The target was the DH domain of human Rho guanine nucleotide exchange factor 2.

Target sequence: KQQDVIYELIQTELHHVRTLKIMTRLFRTGMLEELHLEPGVVQGLFPCVDELSDIHTRFLSQLLERRRQALCPGSTRNFVIHRLGDLLISQFSGPSAEQMCKTYSEFCSRHSKALKLYKELYARDKRFQQFIRKVTRPAVLKRHGVQECILLVTQRITKYPLLISRILQHSHGIEEERQDLTTALGLVKELLSNVDEG

Starting minibinder sequence: SRRRREELYQELMDAFERFRESGGSEEDKAELKDAYKKLIDENGEDGLSRIERVNASIILSILQ

Predicted complex (target, then binder):
């Protein structure tokens, strides 16, 4: 049961990084290179996405490396992750937590302007509308429009306390790991509280 | 209460996921609208946390 939740954390982090890559590599790049929109306009549509992408790609890499180290000999998918709390503490404390708080706070403060700009462009500019329809037509990108991606980005940090709490609930045996998970849960709740204030 | 607000917020996020996964079916859209209305009617926009307000406002934008 605990390993299922750890798997969910990793898979949903991978999906989050994918969402950020859709925003940067598909939407932003096409708006700059195909539509030749002014860089300032495009920057207004996608606040903080480069920094968010760096943060979460690094976190995902650490999670995947820990999973790789836990892979059972002779198997490509049979793993048991015994220690995760140290990675979570590292992610949600110190300079990493400060960066996350600053970045998500800025994203929250700029989201309304980004949404307004997007709706104005979509309604007013037929080339923009046609571009969006084209790049979101593939089934795998369905419902990953610009507005949906913006929501998925901010929704992510509200998932961490739920996931960590479930991992802790199913954690038995190693007292040090239980203590680290408890500490990480407190740190992520503090991070969310700080974003709400900022 | 805070617990009630968080429950309504999670119901809203769950309705959004169903709406997204169905490709925007009219049934899931109606459920999303209802979940949004319920959250706002019980709490007001000022009663939500910053992150809850952000996500609710994005959902409203998508529904328009």
């Amino acid at each position: 049961k605990q390993q299922d939740v750890i798997y969910e954390l990793i898979q949903t982090e991978l999906h989050h990084v994918r969402t950020l890559k859709i925003m940067t590599r598909l939407f932003r790049t096409g708006m700059l290179e195909e539509l030749h929109l002014e860089p300032g306009v495009v920057q207004g549509l996608f606040p903080c996405v480069d920094e968010l992408s760096d943060i979460h790609t690094r976190f995902l890499s650490q999670l995947l490396e820990r999973r790789r180290q836990a892979l059972c000999p002779g198997s490509t998918r049979n793993f048991v992750i015994h220690r995760l709390g140290d990675l979570l503490i590292s992610q949600f404390s110190g300079p990493s937590a400060e960066q996350m708080c600053k970045t998500y706070s800025e994203f929250c403060s700029r989201h309304s302007k980004a949404l307004k700009l997007y709706k104005e462009l979509y309604a007013r500019d037929k080339r923009f509308q046609q571009f969006i329809r084209k790049v979101t037509r593939p089934a795998v990108l369905k419902r990953h429009g610009v507005q949906e991606c913006i929501l998925l980005v901010t929704q992510r940090i509200t998932k961490y306390p739920l996931l960590i709490s479930r991992i802790l609930q199913h954690s038995h045996g190693i007292e040090e790991e239980r203590q680290d998970l408890t500490t990480a849960l407190g740190l992520v709740k503090e991070l969310l509280s700080n974003v709400d204030e900022g | 209460s805070r617990r009630r607000r968080e429950e309504l917020y999670q119901e809203l996020m769950d309705a959004f996921e169903r709406f997204r996964e169905s490709g925007g079916s009219e049934e899931d859209k109606a459920e999303l609208k209802d979940a949004y209305k319920k959250l706002i009617d019980e709490n007001g926009e000022d009663g939500l946390s910053r992150i809850e307000r952000v996500n609710a406002s994005i959902i409203l934008s998508i529904l328009q």

Every structure and binding outcome described here was a computational prediction, not a measurement.

## Step 1: S57L

Bottom line on S57L: poorer predicted binding. Ser57, on binder helix 3, had hydrogen-bonded to target His111. Leucine could not make that bond and only grazed target Leu115, apparently a poor exchange. The starting design remained the template.

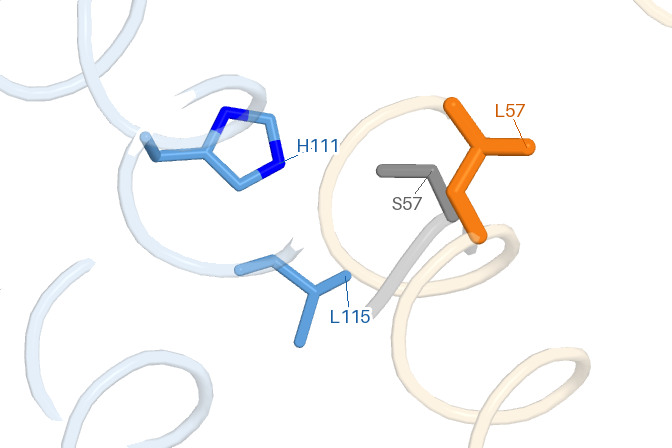
S57L beside target His111 and Leu115, with the old side chain gray, the new one orange and target residues blue. Throughout, dashed lines are the polar contacts of just the one model drawn; only those that persist from model to model count as bonds in the text.

## Step 2: V54S+Q64E

Set against the template, V54S+Q64E was about equal in modelled binding and was not kept. On helix 3, Ser54 traded valine's packing against target Cys108, His111 and Thr154 for a hydrogen bond to His111, while binder Ser57 lost its own. At the binder's end, Glu64 gave up a faint contact with target Lys119.

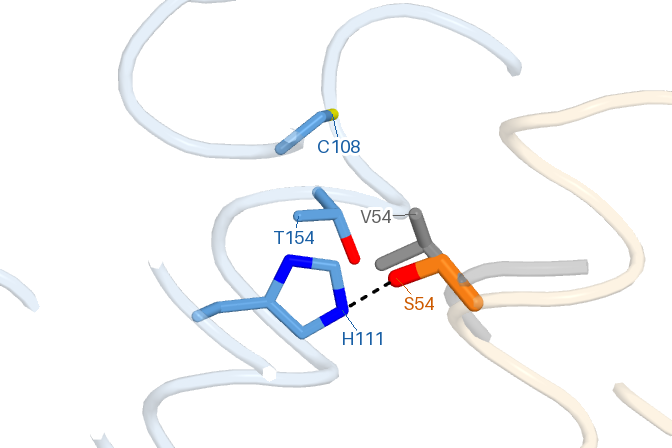
V54S with target Cys108, His111 and Thr154.

## Step 3: S61L

Against the target, S61L made for a far worse predicted binder and was dropped. Ser61, on helix 3, had hydrogen-bonded to target Gln147 and, through its backbone, to Lys119. Leucine removed the hydroxyl and added bulk, but the complex could not be modelled reliably, leaving the cause uncertain.

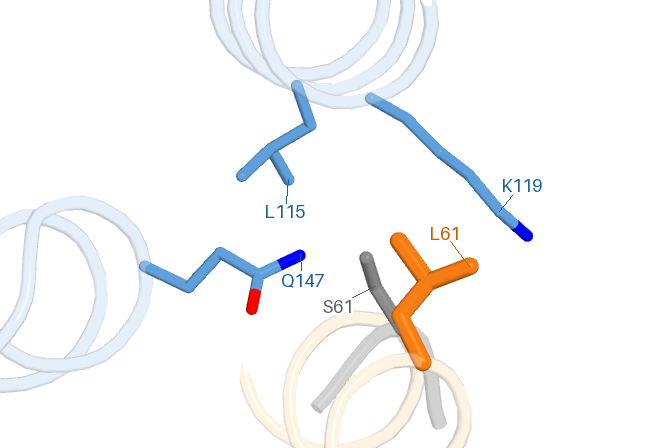
S61L with target Leu115, Lys119 and Gln147.

## Step 4: I59M

There was reason to expect weaker binding from I59M. Both side chains reached from helix 3 to target Leu151, but binder Phe16 lost contact with target Glu148. The longer, more flexible methionine may have unsettled nearby packing. The template stood.

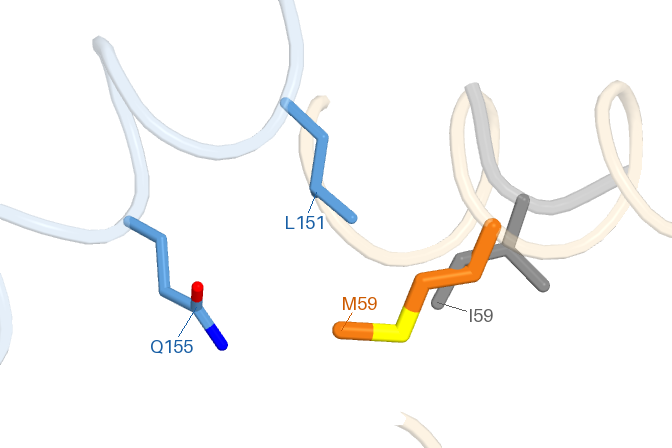
I59M with target Leu151 and Gln155.

## Step 5: N55H

Predicted binding after N55H was stronger, and this variant became the template. Asn55, on helix 3, had touched target Leu151 and hydrogen-bonded to Thr154. Histidine kept that bond, lay against target Thr154 and Gln155, and bonded to their backbones. This fuller engagement plausibly explained the gain.

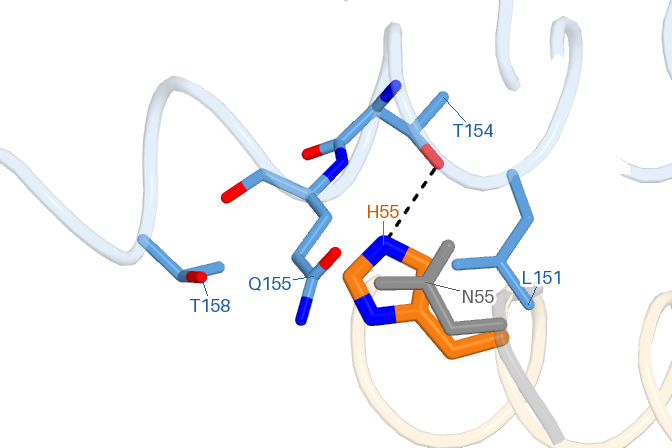
N55H with target Leu151, Thr154, Gln155 and Thr158.

## Step 6: H55A

For modelled binding, H55A was beneficial, and it was carried forward. Alanine surrendered histidine's hydrogen bonds and only brushed target Leu151 and Thr154. Meanwhile, binder Phe16 and Arg20 reached target Leu152, and Arg20 regained target Arg143. A small, helix-favoring residue may have let helix 1 settle better, outweighing the lost bonds.

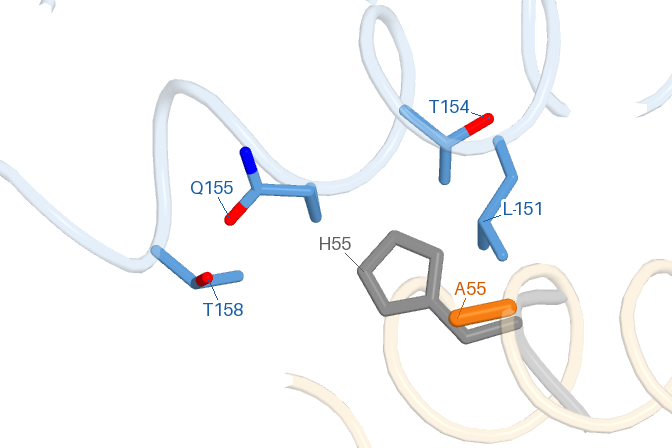
H55A with target Leu151, Thr154, Gln155 and Thr158.

## Step 7: M13Y+S49Y

Bottom line on M13Y+S49Y: predicted binding was probably poorer, so the template stayed. On helix 1, Tyr13 kept methionine's contact with target Gln155 but lost Leu151. In the binder loop, Ser49 had skimmed target Asp196, whereas Tyr49 leaned on Leu192 and Ser193. The effects of the two edits could not be separated.

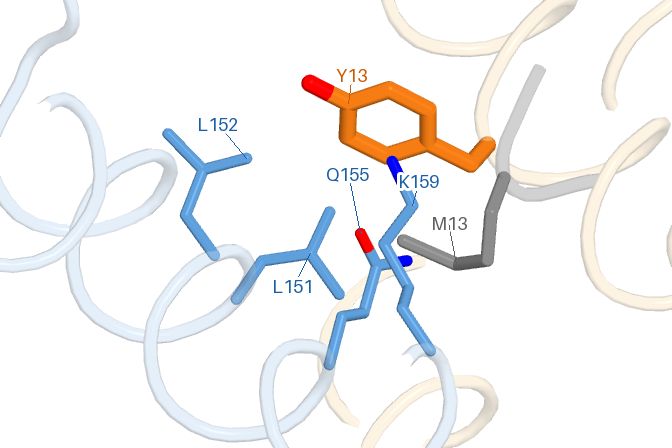
M13Y with target Leu151, Leu152, Gln155 and Lys159.

## Step 8: F19Y+R50A

Compared with the template, F19Y+R50A was essentially indistinguishable in computed binding and was not adopted. Tyr19, on helix 1, added a hydrogen bond to the existing contact with target Arg143. On helix 3, Ala50 still touched target Asp196 but lost arginine's hydrogen bonds, including those to Ser109 and the backbones of Ser105, Val195 and Gly198. Either that network mattered little or the tyrosine offset its loss.

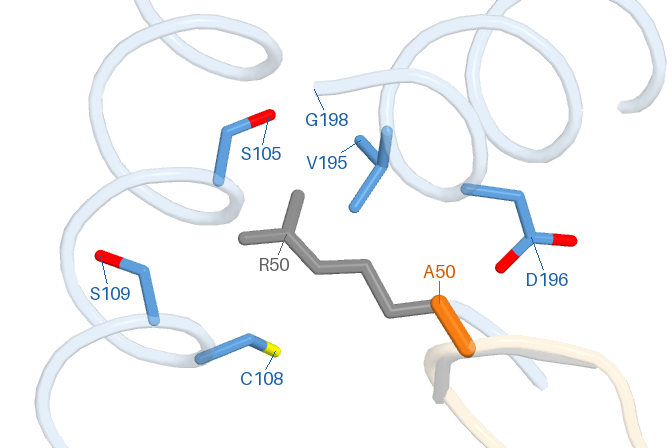
R50A with target Ser105, Cys108, Ser109, Val195, Asp196 and Gly198.

## Step 9: Q10Y+I51T

Q10Y+I51T made for a better predicted binder, and both edits entered the template. On helix 1, Tyr10 stayed against target Leu162 and replaced glutamine's hydrogen bond to Lys159 with one to the Thr158 backbone. On helix 3, Ile51 had rested against target Ile157, Thr158 and Val195; Thr51 instead met Leu192 and hydrogen-bonded to Asp196, a natural partner for a hydroxyl. Binder Tyr9 also gained a bond to target Thr158. Neither edit could be credited alone.

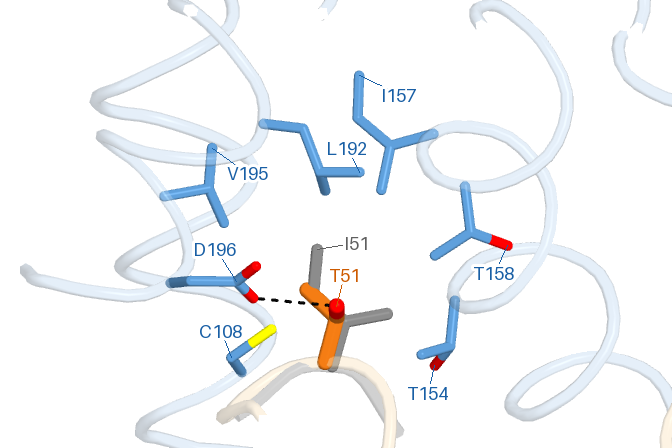
I51T with target residues including Ile157, Thr158, Leu192, Val195 and Asp196.

## Step 10: V54T

V54T was expected to make binding neither stronger nor weaker, and the template kept valine. Threonine, similar in shape, preserved the contacts with target Cys108, His111 and Thr154. Its hydroxyl brought no evident advantage.

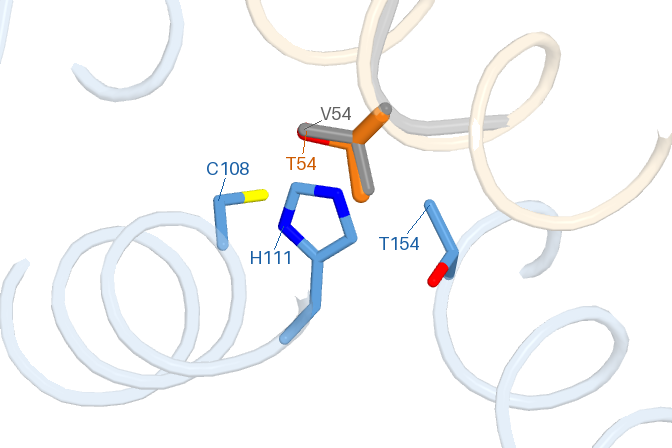
V54T with target Cys108, His111 and Thr154.

## Step 11: S61L

Modelled binding after S61L, now on the updated template, was slightly weaker. Leucine found target Leu115 but forfeited serine's hydrogen bonds with Gln147 and Lys119. The hydrophobic contact seemingly fell short of replacing them, and serine stayed. The penalty was much milder than in step 3, suggesting that it depended on the surrounding sequence.

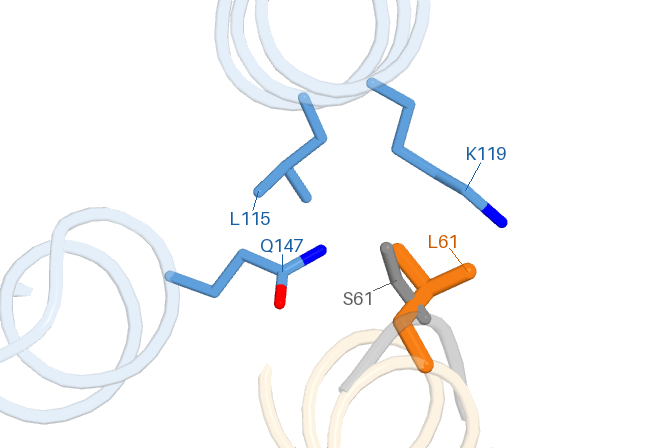
S61L with target Leu115, Lys119 and Gln147.

## Step 12: S57F

For predicted binding, S57F was detrimental and was discarded. The ring spread across target His111, Ser112 and Leu115, but serine's hydrogen bond to His111 disappeared. Together with S57L, this suggested that a small polar residue suited the site better than hydrophobic bulk.

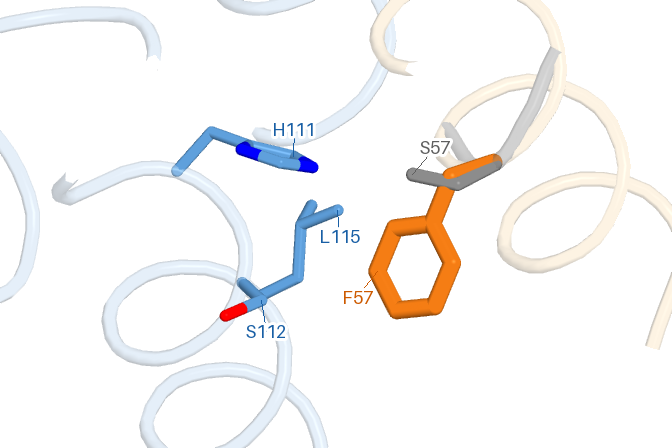
S57F with target His111, Ser112 and Leu115.

## Step 13: R20D

Bottom line on R20D: poorer computed binding, with no change of template. Arg20, on helix 1, had lain against target Arg143 and Leu152, whereas aspartate hydrogen-bonded to His144. A negative charge might seem suited to this basic loop, but arginine's long packing surface apparently mattered more.

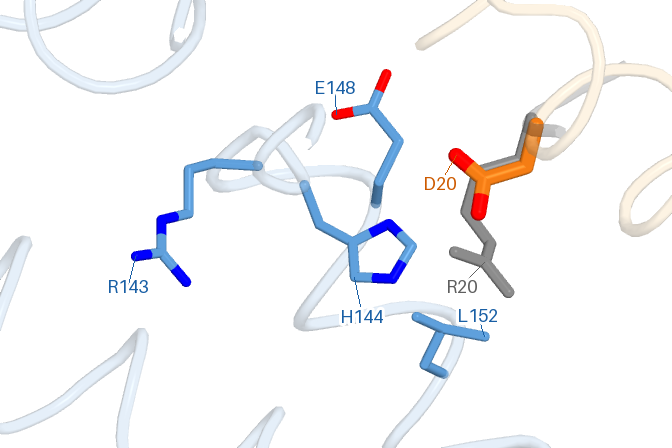
R20D with target Arg143, His144, Glu148 and Leu152.

## Step 14: Y10S

Set against the template, Y10S was inferior in predicted binding and was left behind. Tyrosine had reached target Thr158 and Leu162, while serine made no lasting contact. Binder Tyr9 also lost its hold on Thr158. The aromatic side chain therefore seemed to help secure this part of helix 1.

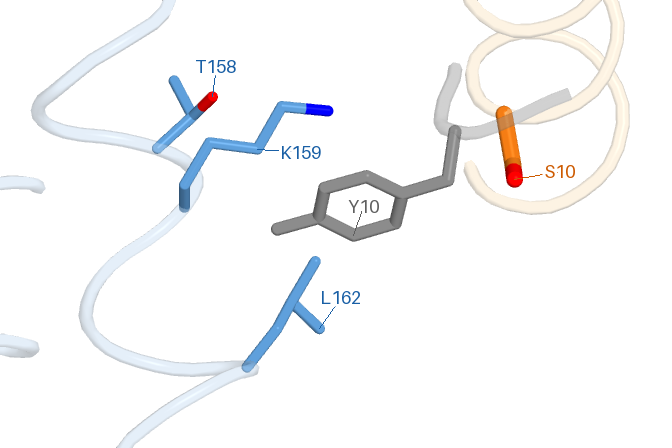
Y10S with target Thr158, Lys159 and Leu162.

## Step 15: I59H

I59H made for a far worse binder in the predictions and was rejected. Isoleucine had rested on target Leu151, but the histidine variant had no dependable placement from which to read contacts. A broad, polar ring may have fitted poorly beside that leucine.

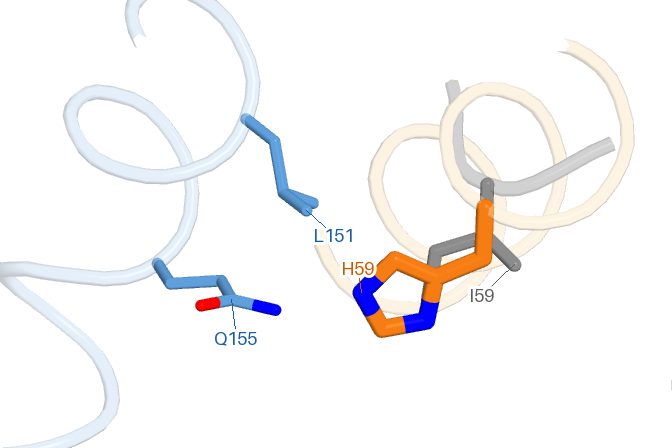
I59H with target Leu151 and Gln155.

## Step 16: F16Q

There was reason to expect far weaker binding from F16Q. Phe16, on helix 1, had covered target Glu148, Leu151 and Leu152. Glutamine met Gln155 and Lys159 instead, the binder shifted, and its Tyr9 and Tyr10 lost their bonds to target Thr158. The ring likely served as a hydrophobic anchor, and the template retained it.

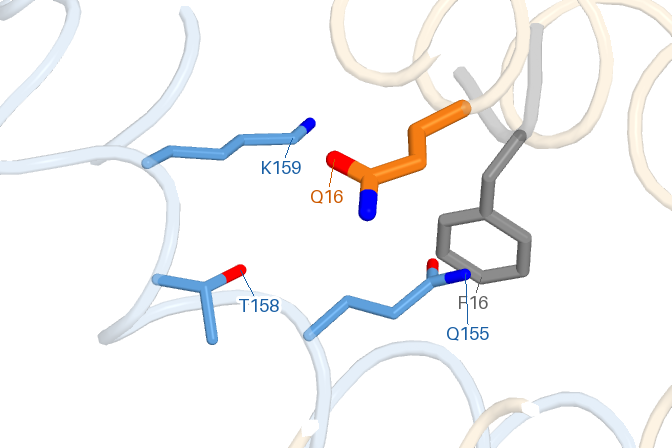
F16Q with target Gln155, Thr158 and Lys159, the old binder overlaid on the new pose.

## Step 17: I59T

Computed binding after I59T was stronger, and the edit joined the template. Threonine touched target Leu151 more lightly than isoleucine had, while binder Ile62 gained contact with it. Binder Met13 also reached target Lys159, and binder Phe19 met target Arg143. Given the methionine and histidine results, a compact, beta-branched residue may have left its neighbors more room to pack.

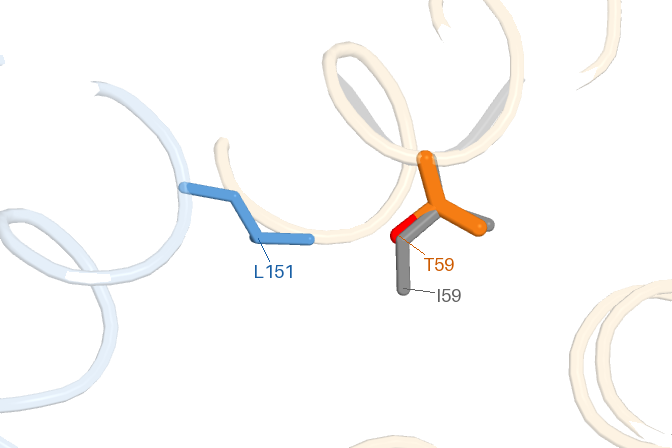
I59T with target Leu151.

## Step 18: T51H

For predicted binding, T51H was strongly detrimental and was not kept. Thr51 had fitted against target Leu192 and hydrogen-bonded to Asp196. Histidine may have been too bulky there, although no trustworthy bound structure emerged to confirm this.

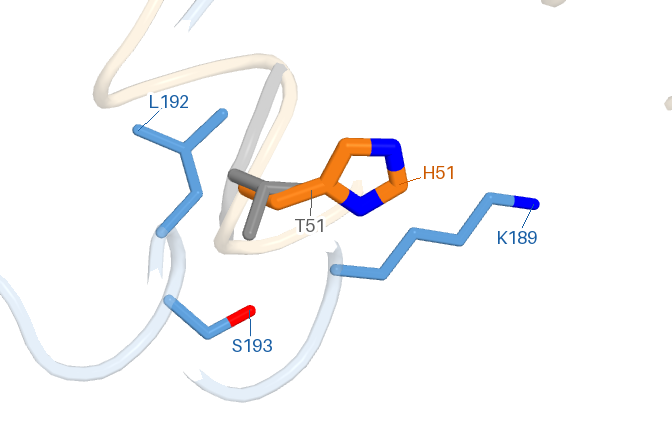
T51H with target Lys189, Leu192 and Ser193, the old binder overlaid on the new pose.

## Final design

The best design was the template from step 17, carrying Q10Y+I51T+N55A+I59T. It was predicted to bind far better than the start, with a confidently modelled interface.

Final sequence: SRRRREELYYELMDAFERFRESGGSEEDKAELKDAYKKLIDENGEDGLSRTERVAASITLSILQ

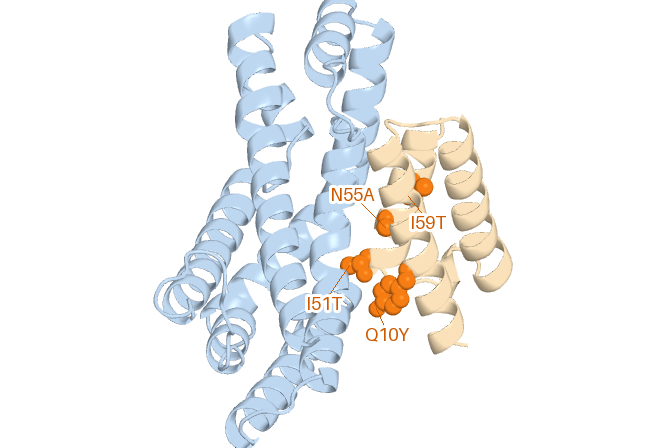
The final complex, with the target pale blue, the binder pale orange and side chains that differ from the start as orange spheres.

## What the predictions favored

On binder helix 1, the predictions favored large side chains: Phe16 over target Leu151 and Leu152, Tyr10 against target Leu162, and Arg20 along target Arg143 and Leu152. Smaller polar replacements fared worse, especially at position 16.

On helix 3, they favored small hydrogen-bonding residues: Thr51 for target Asp196, Ser57 near target His111, and Ser61 for target Gln147. Beside target Leu151, binder Ala55 and Thr59 did best despite making little contact themselves. Binder Ile58 and Ile62 supplied hydrophobic packing but were never varied, and position 54 accepted valine or threonine.

The changes to avoid were hydrophobic bulk at binder positions 57 and 61, histidine at 51 or 59, and methionine at 59. Extra contacts at an edited residue did not reliably improve predicted binding, so the fit of its neighbors deserved equal attention.